# Designing a nanobody against RaiA

The target is ribosome-associated translation inhibitor RaiA from a candidate division TA06 bacterium.

Target sequence: MKNKLELTARHFDLTDNIRDFVEKKLTKFDKHNKYIINMRMVLEQENNRNHVELTIKTRDTIFSSKDEGYDLYISIDNVVDKMHSQLFKHRELFETRRKSS

Starting nanobody, numbered sequentially along the chain: QVQLVESGGGLVQAGGSLRLSCVVSGSISSSYAMGWYRQAPGKQRELVAAINVYGDTNYVDSVKGRFTISKDNAKKTVYLQMNSLKPEDTADYFCNLRAGGPHRLNVWGQGTQVTVSS

Folding the sequences together gives this model.
Amino acid sequence: MKNKLELTARHFDLTDNIRDFVEKKLTKFDKHNKYIINMRMVLEQENNRNHVELTIKTRDTIFSSKDEGYDLYISIDNVVDKMHSQLFKHRELFETRRKSS
Amino acid sequence: QVQLVESGGGLVQAGGSLRLSCVVSGSISSSYAMGWYRQAPGKQRELVAAINVYGDTNYVDSVKGRFTISKDNAKKTVYLQMNSLKPEDTADYFCNLRAGGPHRLNVWGQGTQVTVSS
Repeated sequence: MKNKLELTARHFDLTDNIRDFVEKKLTKFDKHNKYIINMRMVLEQENNRNHVELTIKTRDTIFSSKDEGYDLYISIDNVVDKMHSQLFKHRELFETRRKSS
Repeated sequence: QVQLVESGGGLVQAGGSLRLSCVVSGSISSSYAMGWYRQAPGKQRELVAAINVYGDTNYVDSVKGRFTISKDNAKKTVYLQMNSLKPEDTADYFCNLRAGGPHRLNVWGQGTQVTVSS
């Protein structure tokens, strides 16, 4: 999964701790690896506020999630969790409409 | 069910000190961060101080060196020590708690008023 991740930090230095945290949280998408084309996460810091956006391109569509707050790690966790909910809901609907063996 | 209760506000003369407390009730299964916000009449609510899940602190420039946020995990309480208070610090002060998924939380207290007289 990490070979499909593009991680960008704006206005601060991306540390190994942040990268490791992001990669660990994104492991919940490993079961969707064949469906996911790429993932992009942007981390921004401005005046005691963190902005996090996660974008996942899939075979069907592009999903996006965002969060803001005073804790970068909480915001990373929130965008990952929101994204997981979106993907789960979409896959459930997608599978319901298609014939499956 | 997570609830926050602030206390410690009041009327104080300029140059004085106050200590705000925010007690967390309920169970939280994940790491959480806490912050203090303030809102003066006619103004937007602004972050004053925060303590992240790792214990790192952050402050708005106007309070640096005067205010200190701290957390007592055993008492499930976050504090804001406010020293060298100025009339510009007059506001309603709100405690906030955030926790990440899967049980995402963004909880606010009801606030405690701080009034600094000149």

All structures and outcomes here come from a model's predictions, and none has been measured in an experiment.

## 1. What do S31N and A33Y do to the starting nanobody?

Predicted affinity falls sharply, and the starting design stays. Both positions are in the binder's CDR1, where S31 grazes target I74 and A33 rests against target Y70 and D71. The model cannot place the variant reliably. A plausible cause is that tyrosine needs far more room than alanine, though S31N may contribute.

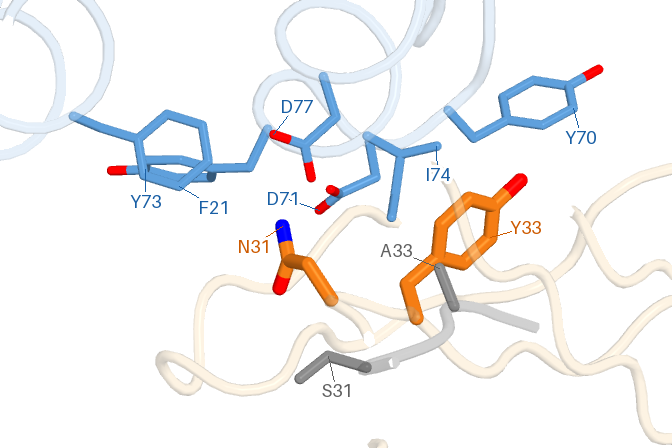
Binder replacements S31N and A33Y, with old side chains in gray, new ones in orange, and target residues including Y70, D71 and I74 in blue. Throughout, dashed lines are the polar contacts of just the one model drawn; the description keeps to bonds found in a majority of the models.

## 2. How does the design fare with G101R and P102S in CDR3?

It ranks far worse, so neither is kept. Binder G101 makes a backbone hydrogen bond to target D77, while binder P102 only brushes target D81. No dependable complex emerges after the change. Glycine permits unusual backbone angles and proline restricts them, so replacing both may reshape the loop.

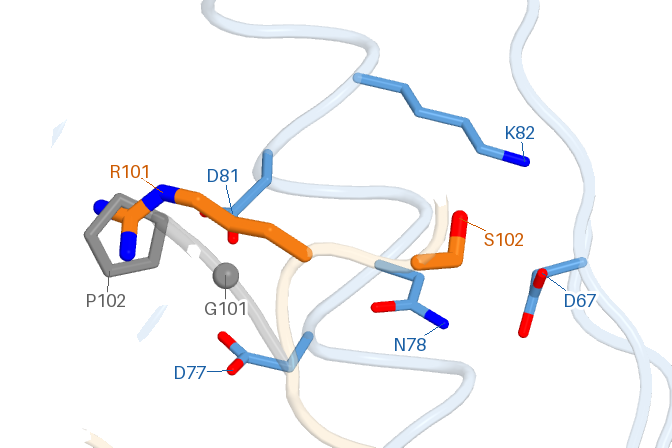
Binder G101R and P102S with target D77, N78, D81 and K82.

## 3. What follows from A50V in CDR2 and R104I in CDR3?

The nanobody is much less likely to bind, by the model, and the pair is dropped. Binder A50 lies against target Y70, and binder R104 contacts target N78 and forms a salt bridge with target D81. The variant has no trustworthy placement. Isoleucine cannot make that salt bridge, and valine may crowd the tyrosine; either could account for the loss.

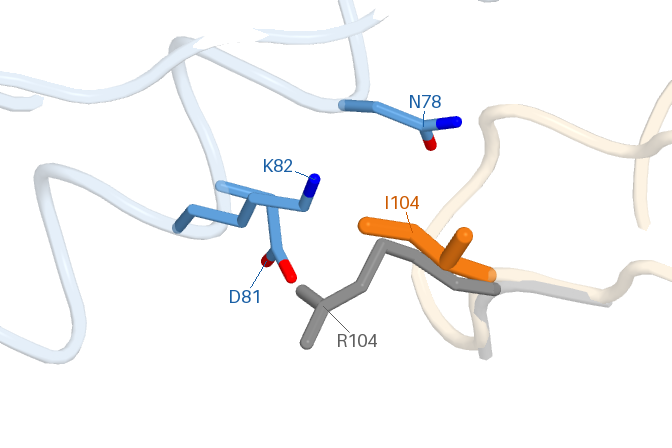
Binder R104I, laid onto the earlier design's pose, with target N78, D81 and K82.

## 4. What happens when CDR2 takes N52Y and V53N?

These replacements are predicted to impair binding severely and are discarded. Binder N52 sits against target D71. Binder V53 hydrogen-bonds to that aspartate through the backbone and contacts both it and target I74. The model finds no reliable arrangement for the variant, perhaps because the tyrosine is too bulky or because asparagine is a poor partner for the nonpolar isoleucine.

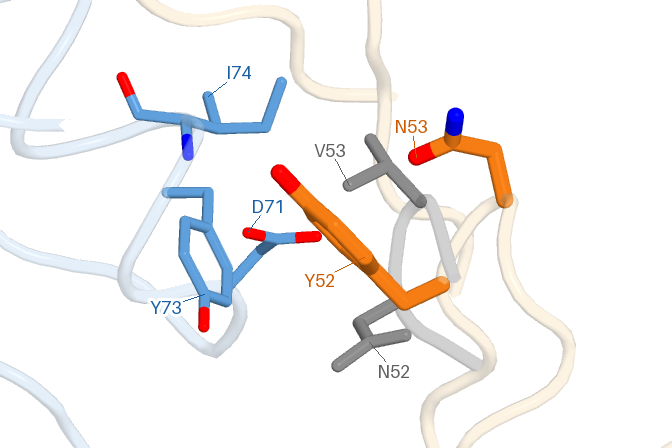
Binder N52Y and V53N, overlaid on the earlier pose, with target D71, Y73 and I74.

## 5. How do G35S in CDR1 and Y59H in CDR2 affect the ranking?

The variant ranks far below the start, which remains the best design so far. Both original residues make backbone hydrogen bonds, binder G35 to target Y70 and binder Y59 to target N48. Such bonds can survive a new side chain, yet this complex cannot be modelled with any certainty. Even serine might be too large at position 35, but the pair does not isolate that effect.

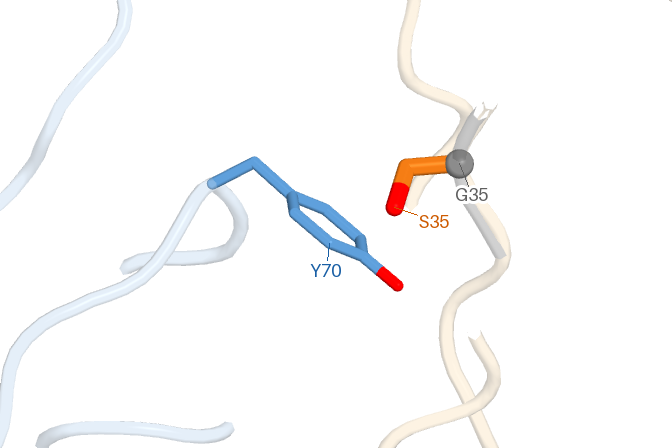
Binder G35S, overlaid on the earlier pose, with target Y70.

## 6. What is the effect of A33S in CDR1 with R98Q in CDR3?

Predicted affinity drops steeply, and the start is retained. Binder R98 forms a salt bridge with target D67, hydrogen-bonds to the backbone of target E68 and leans on target Y70. Binder A33 contacts target Y70 and D71. The variant's contacts are too uncertain to read, but glutamine is shorter than arginine and uncharged, making the lost salt bridge a reasonable suspect.

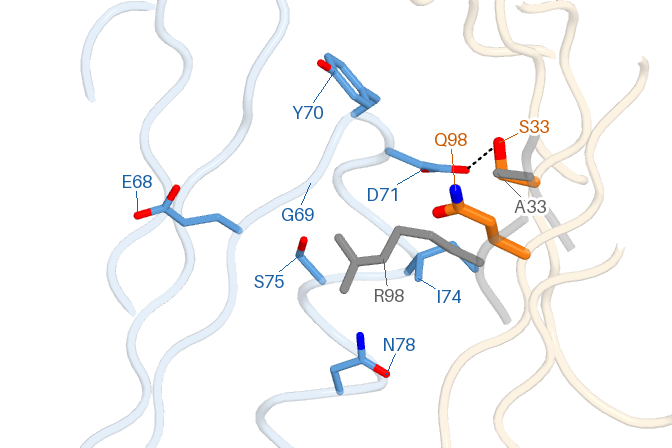
Binder A33S and R98Q with target E68, G69, Y70, D71 and I74.

## 7. Where do S31V in CDR1 and Y59W in CDR2 leave the design?

It ranks worse, and both are set aside. Binder V31 sits more fully against target I74 than serine does, and W59 keeps the backbone hydrogen bond to target N48. Elsewhere, binder A33 gains a backbone hydrogen bond to target Y70, but binder V53 loses its bond to target D71 and its packing with D71 and I74. Those losses may outweigh the gains.

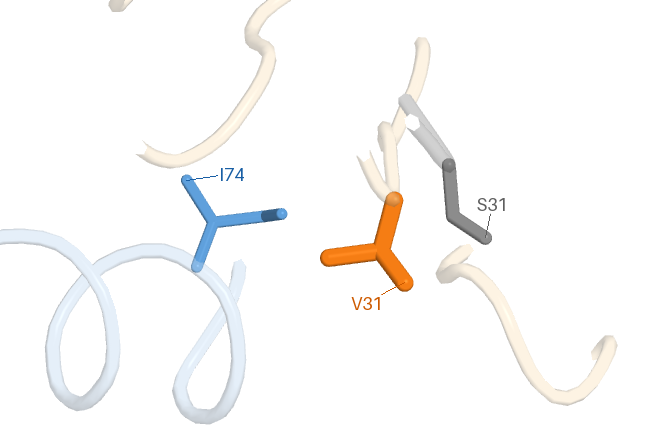
Binder S31V with target I74.

## 8. What comes of pairing S31F with A33S in CDR1?

Predicted affinity rises, and this becomes the best design so far. Where serine only grazes target I74, binder F31 spreads across target F21, I74 and D77, a helical patch with nonpolar surface suited to an aromatic ring. Binder S33 gives up alanine's contact with target Y70 but adds a hydrogen bond to target D71. Binder V53 also shifts its packing from target D71 to Y73.

Either replacement could supply the gain. Since A33S is tolerated here, R98Q looks the likelier cause of the result in step 6.

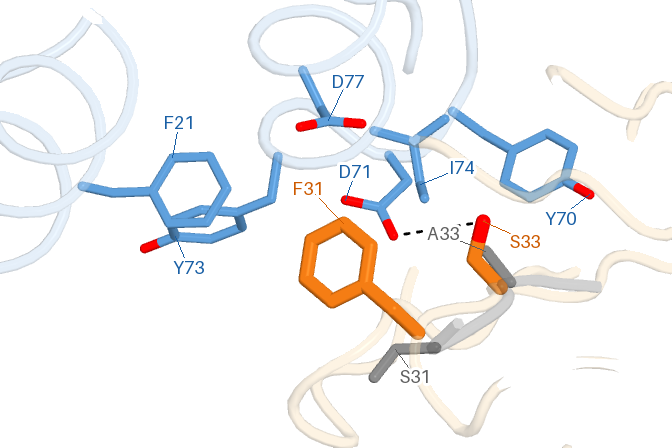
Binder S31F and A33S with target F21, D71, I74 and D77.

## 9. What do Y54L in CDR2 and N96S in CDR3 change?

The ranking is about level, so neither is adopted. Binder L54 contacts target Y73 as the tyrosine does, and binder F31 now reaches Y73 too. Binder S96 preserves asparagine's packing against target Y70, along with the backbone and side-chain hydrogen bonds. Another small polar residue can apparently do the same job at position 96.

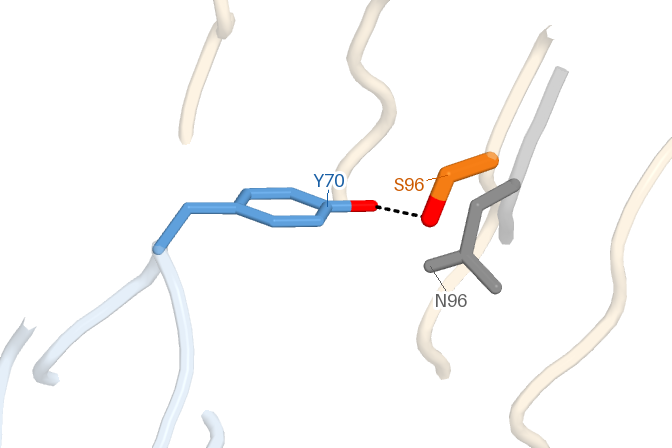
Binder N96S with target Y70.

## 10. How does the nanobody respond to N52Q in CDR2 and R98P in CDR3?

By the model it is far less likely to bind, and the pair is rejected. In the best design so far, binder N52 contacts target D71, and binder R98 engages target D67, E68, Y70 and I74. The variant yields no credible complex. Proline removes arginine's charge and reach and constrains the backbone, which may matter more than lengthening residue 52.

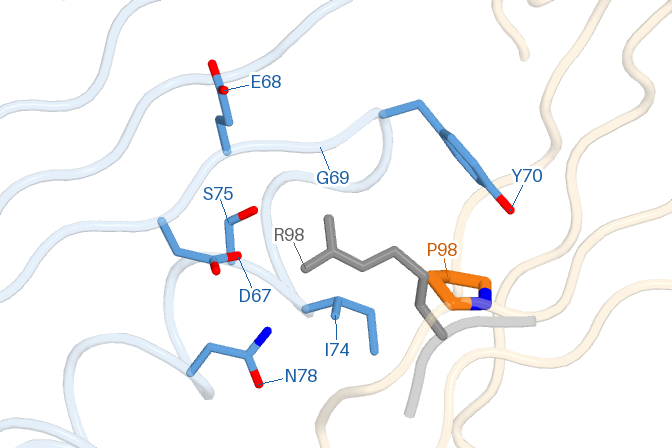
Binder R98P with target D67, E68, Y70 and I74.

## 11. What if CDR3 carries R98H and A99Y?

A large fall in predicted affinity follows, and neither is carried forward. Binder A99 only skims target I74 and N78, next to the salt bridge between binder R98 and target D67. The model cannot settle on a placement for the variant. Histidine, short and mostly neutral, probably cannot sustain that bridge, and tyrosine may crowd the target helix.

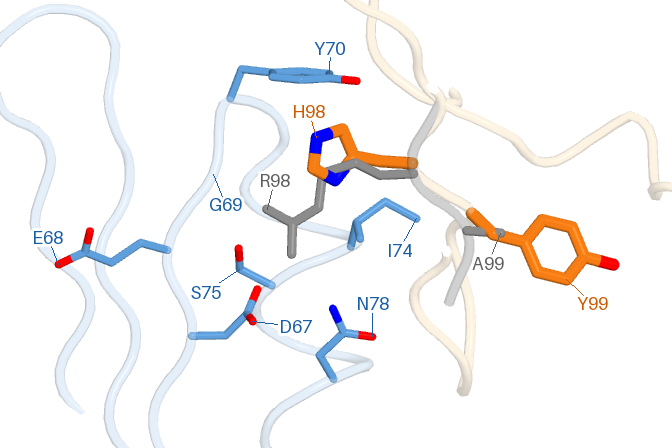
Binder R98H and A99Y, overlaid on the earlier pose, with target D67, Y70, I74 and N78.

## 12. How do G101T and H103R in CDR3 play out?

They are predicted to improve binding and join S31F and A33S in the best design so far. Binder T101 keeps glycine's backbone hydrogen bond to target D77, adds a side-chain bond to it, and nestles against target D77 and D81. A hydroxyl suits this acidic stretch of helix.

Binder R104 now also lies against target D81, although close to the like charge of target K82, and binder Y59 loses its backbone bond to target N48. Binder residue 103 has no lasting target contact before or after. The contacts therefore point to threonine, without excluding an indirect contribution from H103R.

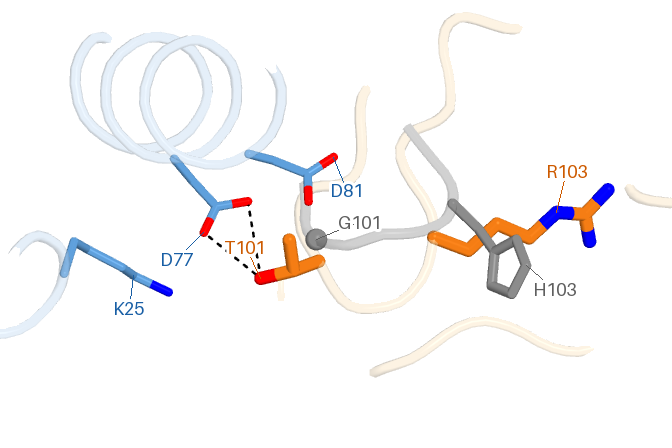
Binder G101T and H103R with target K25, D77 and D81.

## 13. What results from M34I in CDR1 and N96M in CDR3?

The variant ranks worse and is not kept. Binder M34 brushes target Y70 and binder N96 hydrogen-bonds to it, but neither new residue holds a steady contact. Binder G35 loses its bond to target Y70, S33 its bond to target D71, and F31 its contact with target D77.

New hydrogen bonds from binder N52 and N58 to target D71 and N48, respectively, and a contact between binder F31 and target Y73 apparently fail to compensate. The fit around target Y70 seems disturbed.

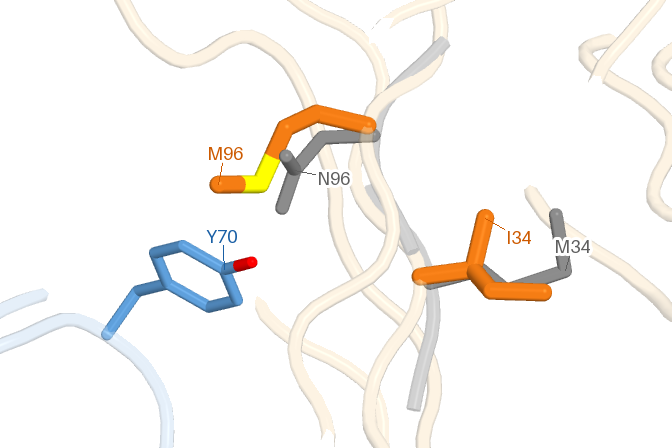
Binder M34I and N96M with target Y70, the old binder laid onto the new pose.

## 14. Where does a design with Y54W in CDR2 and R98Q in CDR3 rank?

It ranks far worse, leaving the best design so far unchanged. Binder W54 maintains the contact with target Y73. Binder Q98 still meets target Y70 but loses the salt bridge to D67, the hydrogen bond to the E68 backbone and the contact with I74. These losses support the inference that arginine's charge and length matter, although R98Q is again not tested alone.

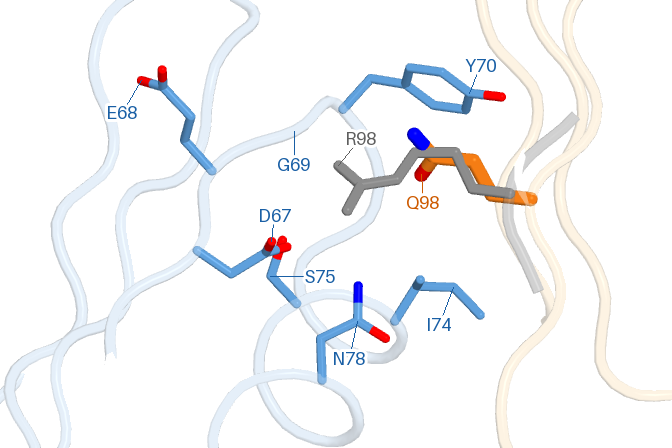
Binder R98Q with target D67, E68, Y70 and I74.

## 15. What do F31L in CDR1 and N52G in CDR2 bring?

Predicted affinity falls, so both are dropped. Binder L31 still contacts target I74 and D77 but no longer reaches target F21. Binder G52 retains only a trace of asparagine's contact with target D71, and binder S33 loses its hydrogen bond there. Both smaller residues seem to leave the interface less well filled.

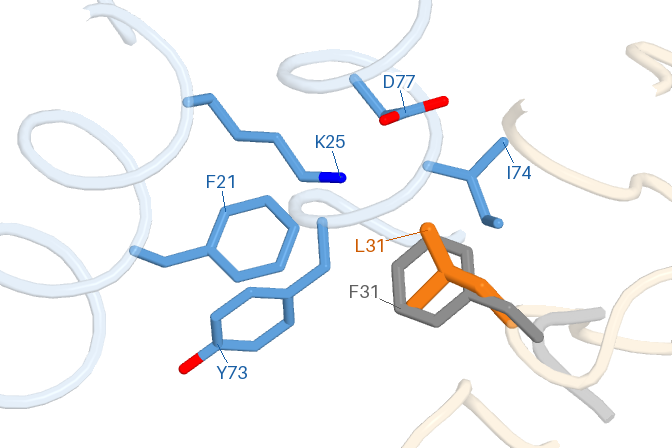
Binder F31L with target F21, I74 and D77.

## 16. How does the model judge Y32F in CDR1 with N96L in CDR3?

The pair is predicted to impair binding greatly and is left out. Binder residue 32 grazes target I74 with either ring. Binder L96 keeps the packing and backbone hydrogen bond with target Y70 but lacks the side-chain bond. Together with serine in step 9 and methionine in step 13, this suggests a preference for a small polar residue. The contacts do not explain why this fall exceeds that of step 13.

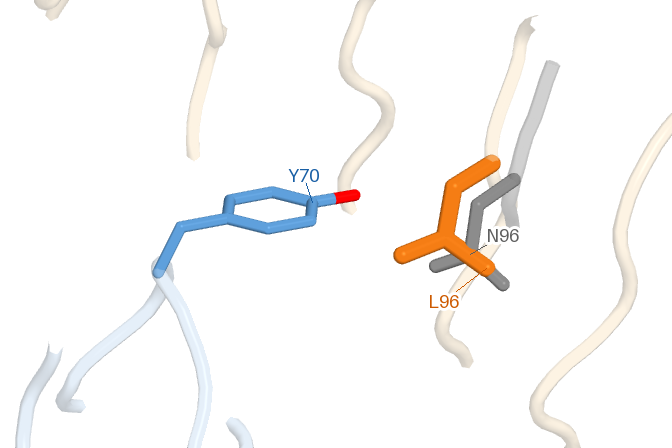
Binder N96L with target Y70.

## 17. What happens with Y54R and Y59T in CDR2?

Predicted affinity is essentially unchanged, and the best design so far stands. Binder R54 lies against target Y73 as tyrosine does, while binder residue 59 only brushes target N48 before and after. Tyrosine, leucine, tryptophan and arginine all make the contact at position 54, suggesting that it requires no particular chemistry.

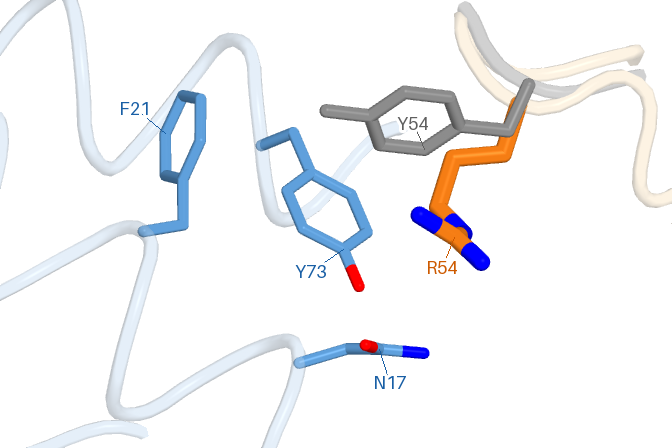
Binder Y54R with target N17, F21 and Y73.

## The final design and what the predictions favor

The best design overall comes from step 12 and carries S31F, A33S, G101T and H103R. It ranks far better than the start, and the model is moderately sure of its interface.

Final sequence: QVQLVESGGGLVQAGGSLRLSCVVSGSISSFYSMGWYRQAPGKQRELVAAINVYGDTNYVDSVKGRFTISKDNAKKTVYLQMNSLKPEDTADYFCNLRAGTPRRLNVWGQGTQVTVSS

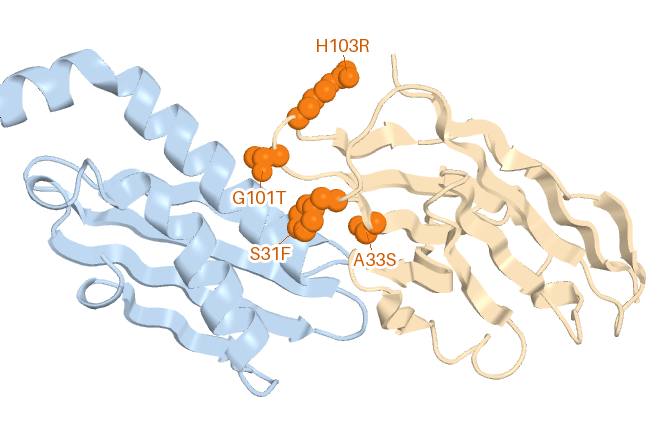
The whole final complex, with the target in pale blue, the binder in pale orange and side chains that differ from the start as orange spheres.

The predictions favor a binder that surrounds target Y70 and pairs with the nearby aspartates. Binder G35, Y37, L47, A50, N96 and R98 all meet that tyrosine. Arginine at 98, bridging to target D67, has the most consistent support, since every variant lacking it ranks far worse. Binder position 96 appears to need a small hydrogen-bonding side chain such as asparagine or serine.

Along the target's helices, the model favors an aromatic ring at binder position 31 to span target F21 and I74, threonine at 101 to bond with target D77, and arginine at 104 to pair with target D81. Around target D71, it favors binder S33 alongside the original N52 and V53. Binder positions 54 and 59 appear more tolerant.

Because the replacements come in pairs, these preferences remain inferences. On that basis, the predictions argue against added bulk at binder positions 33, 35, 50 and 99, nonpolar side chains at 96, and removing the arginine at 98 or 104.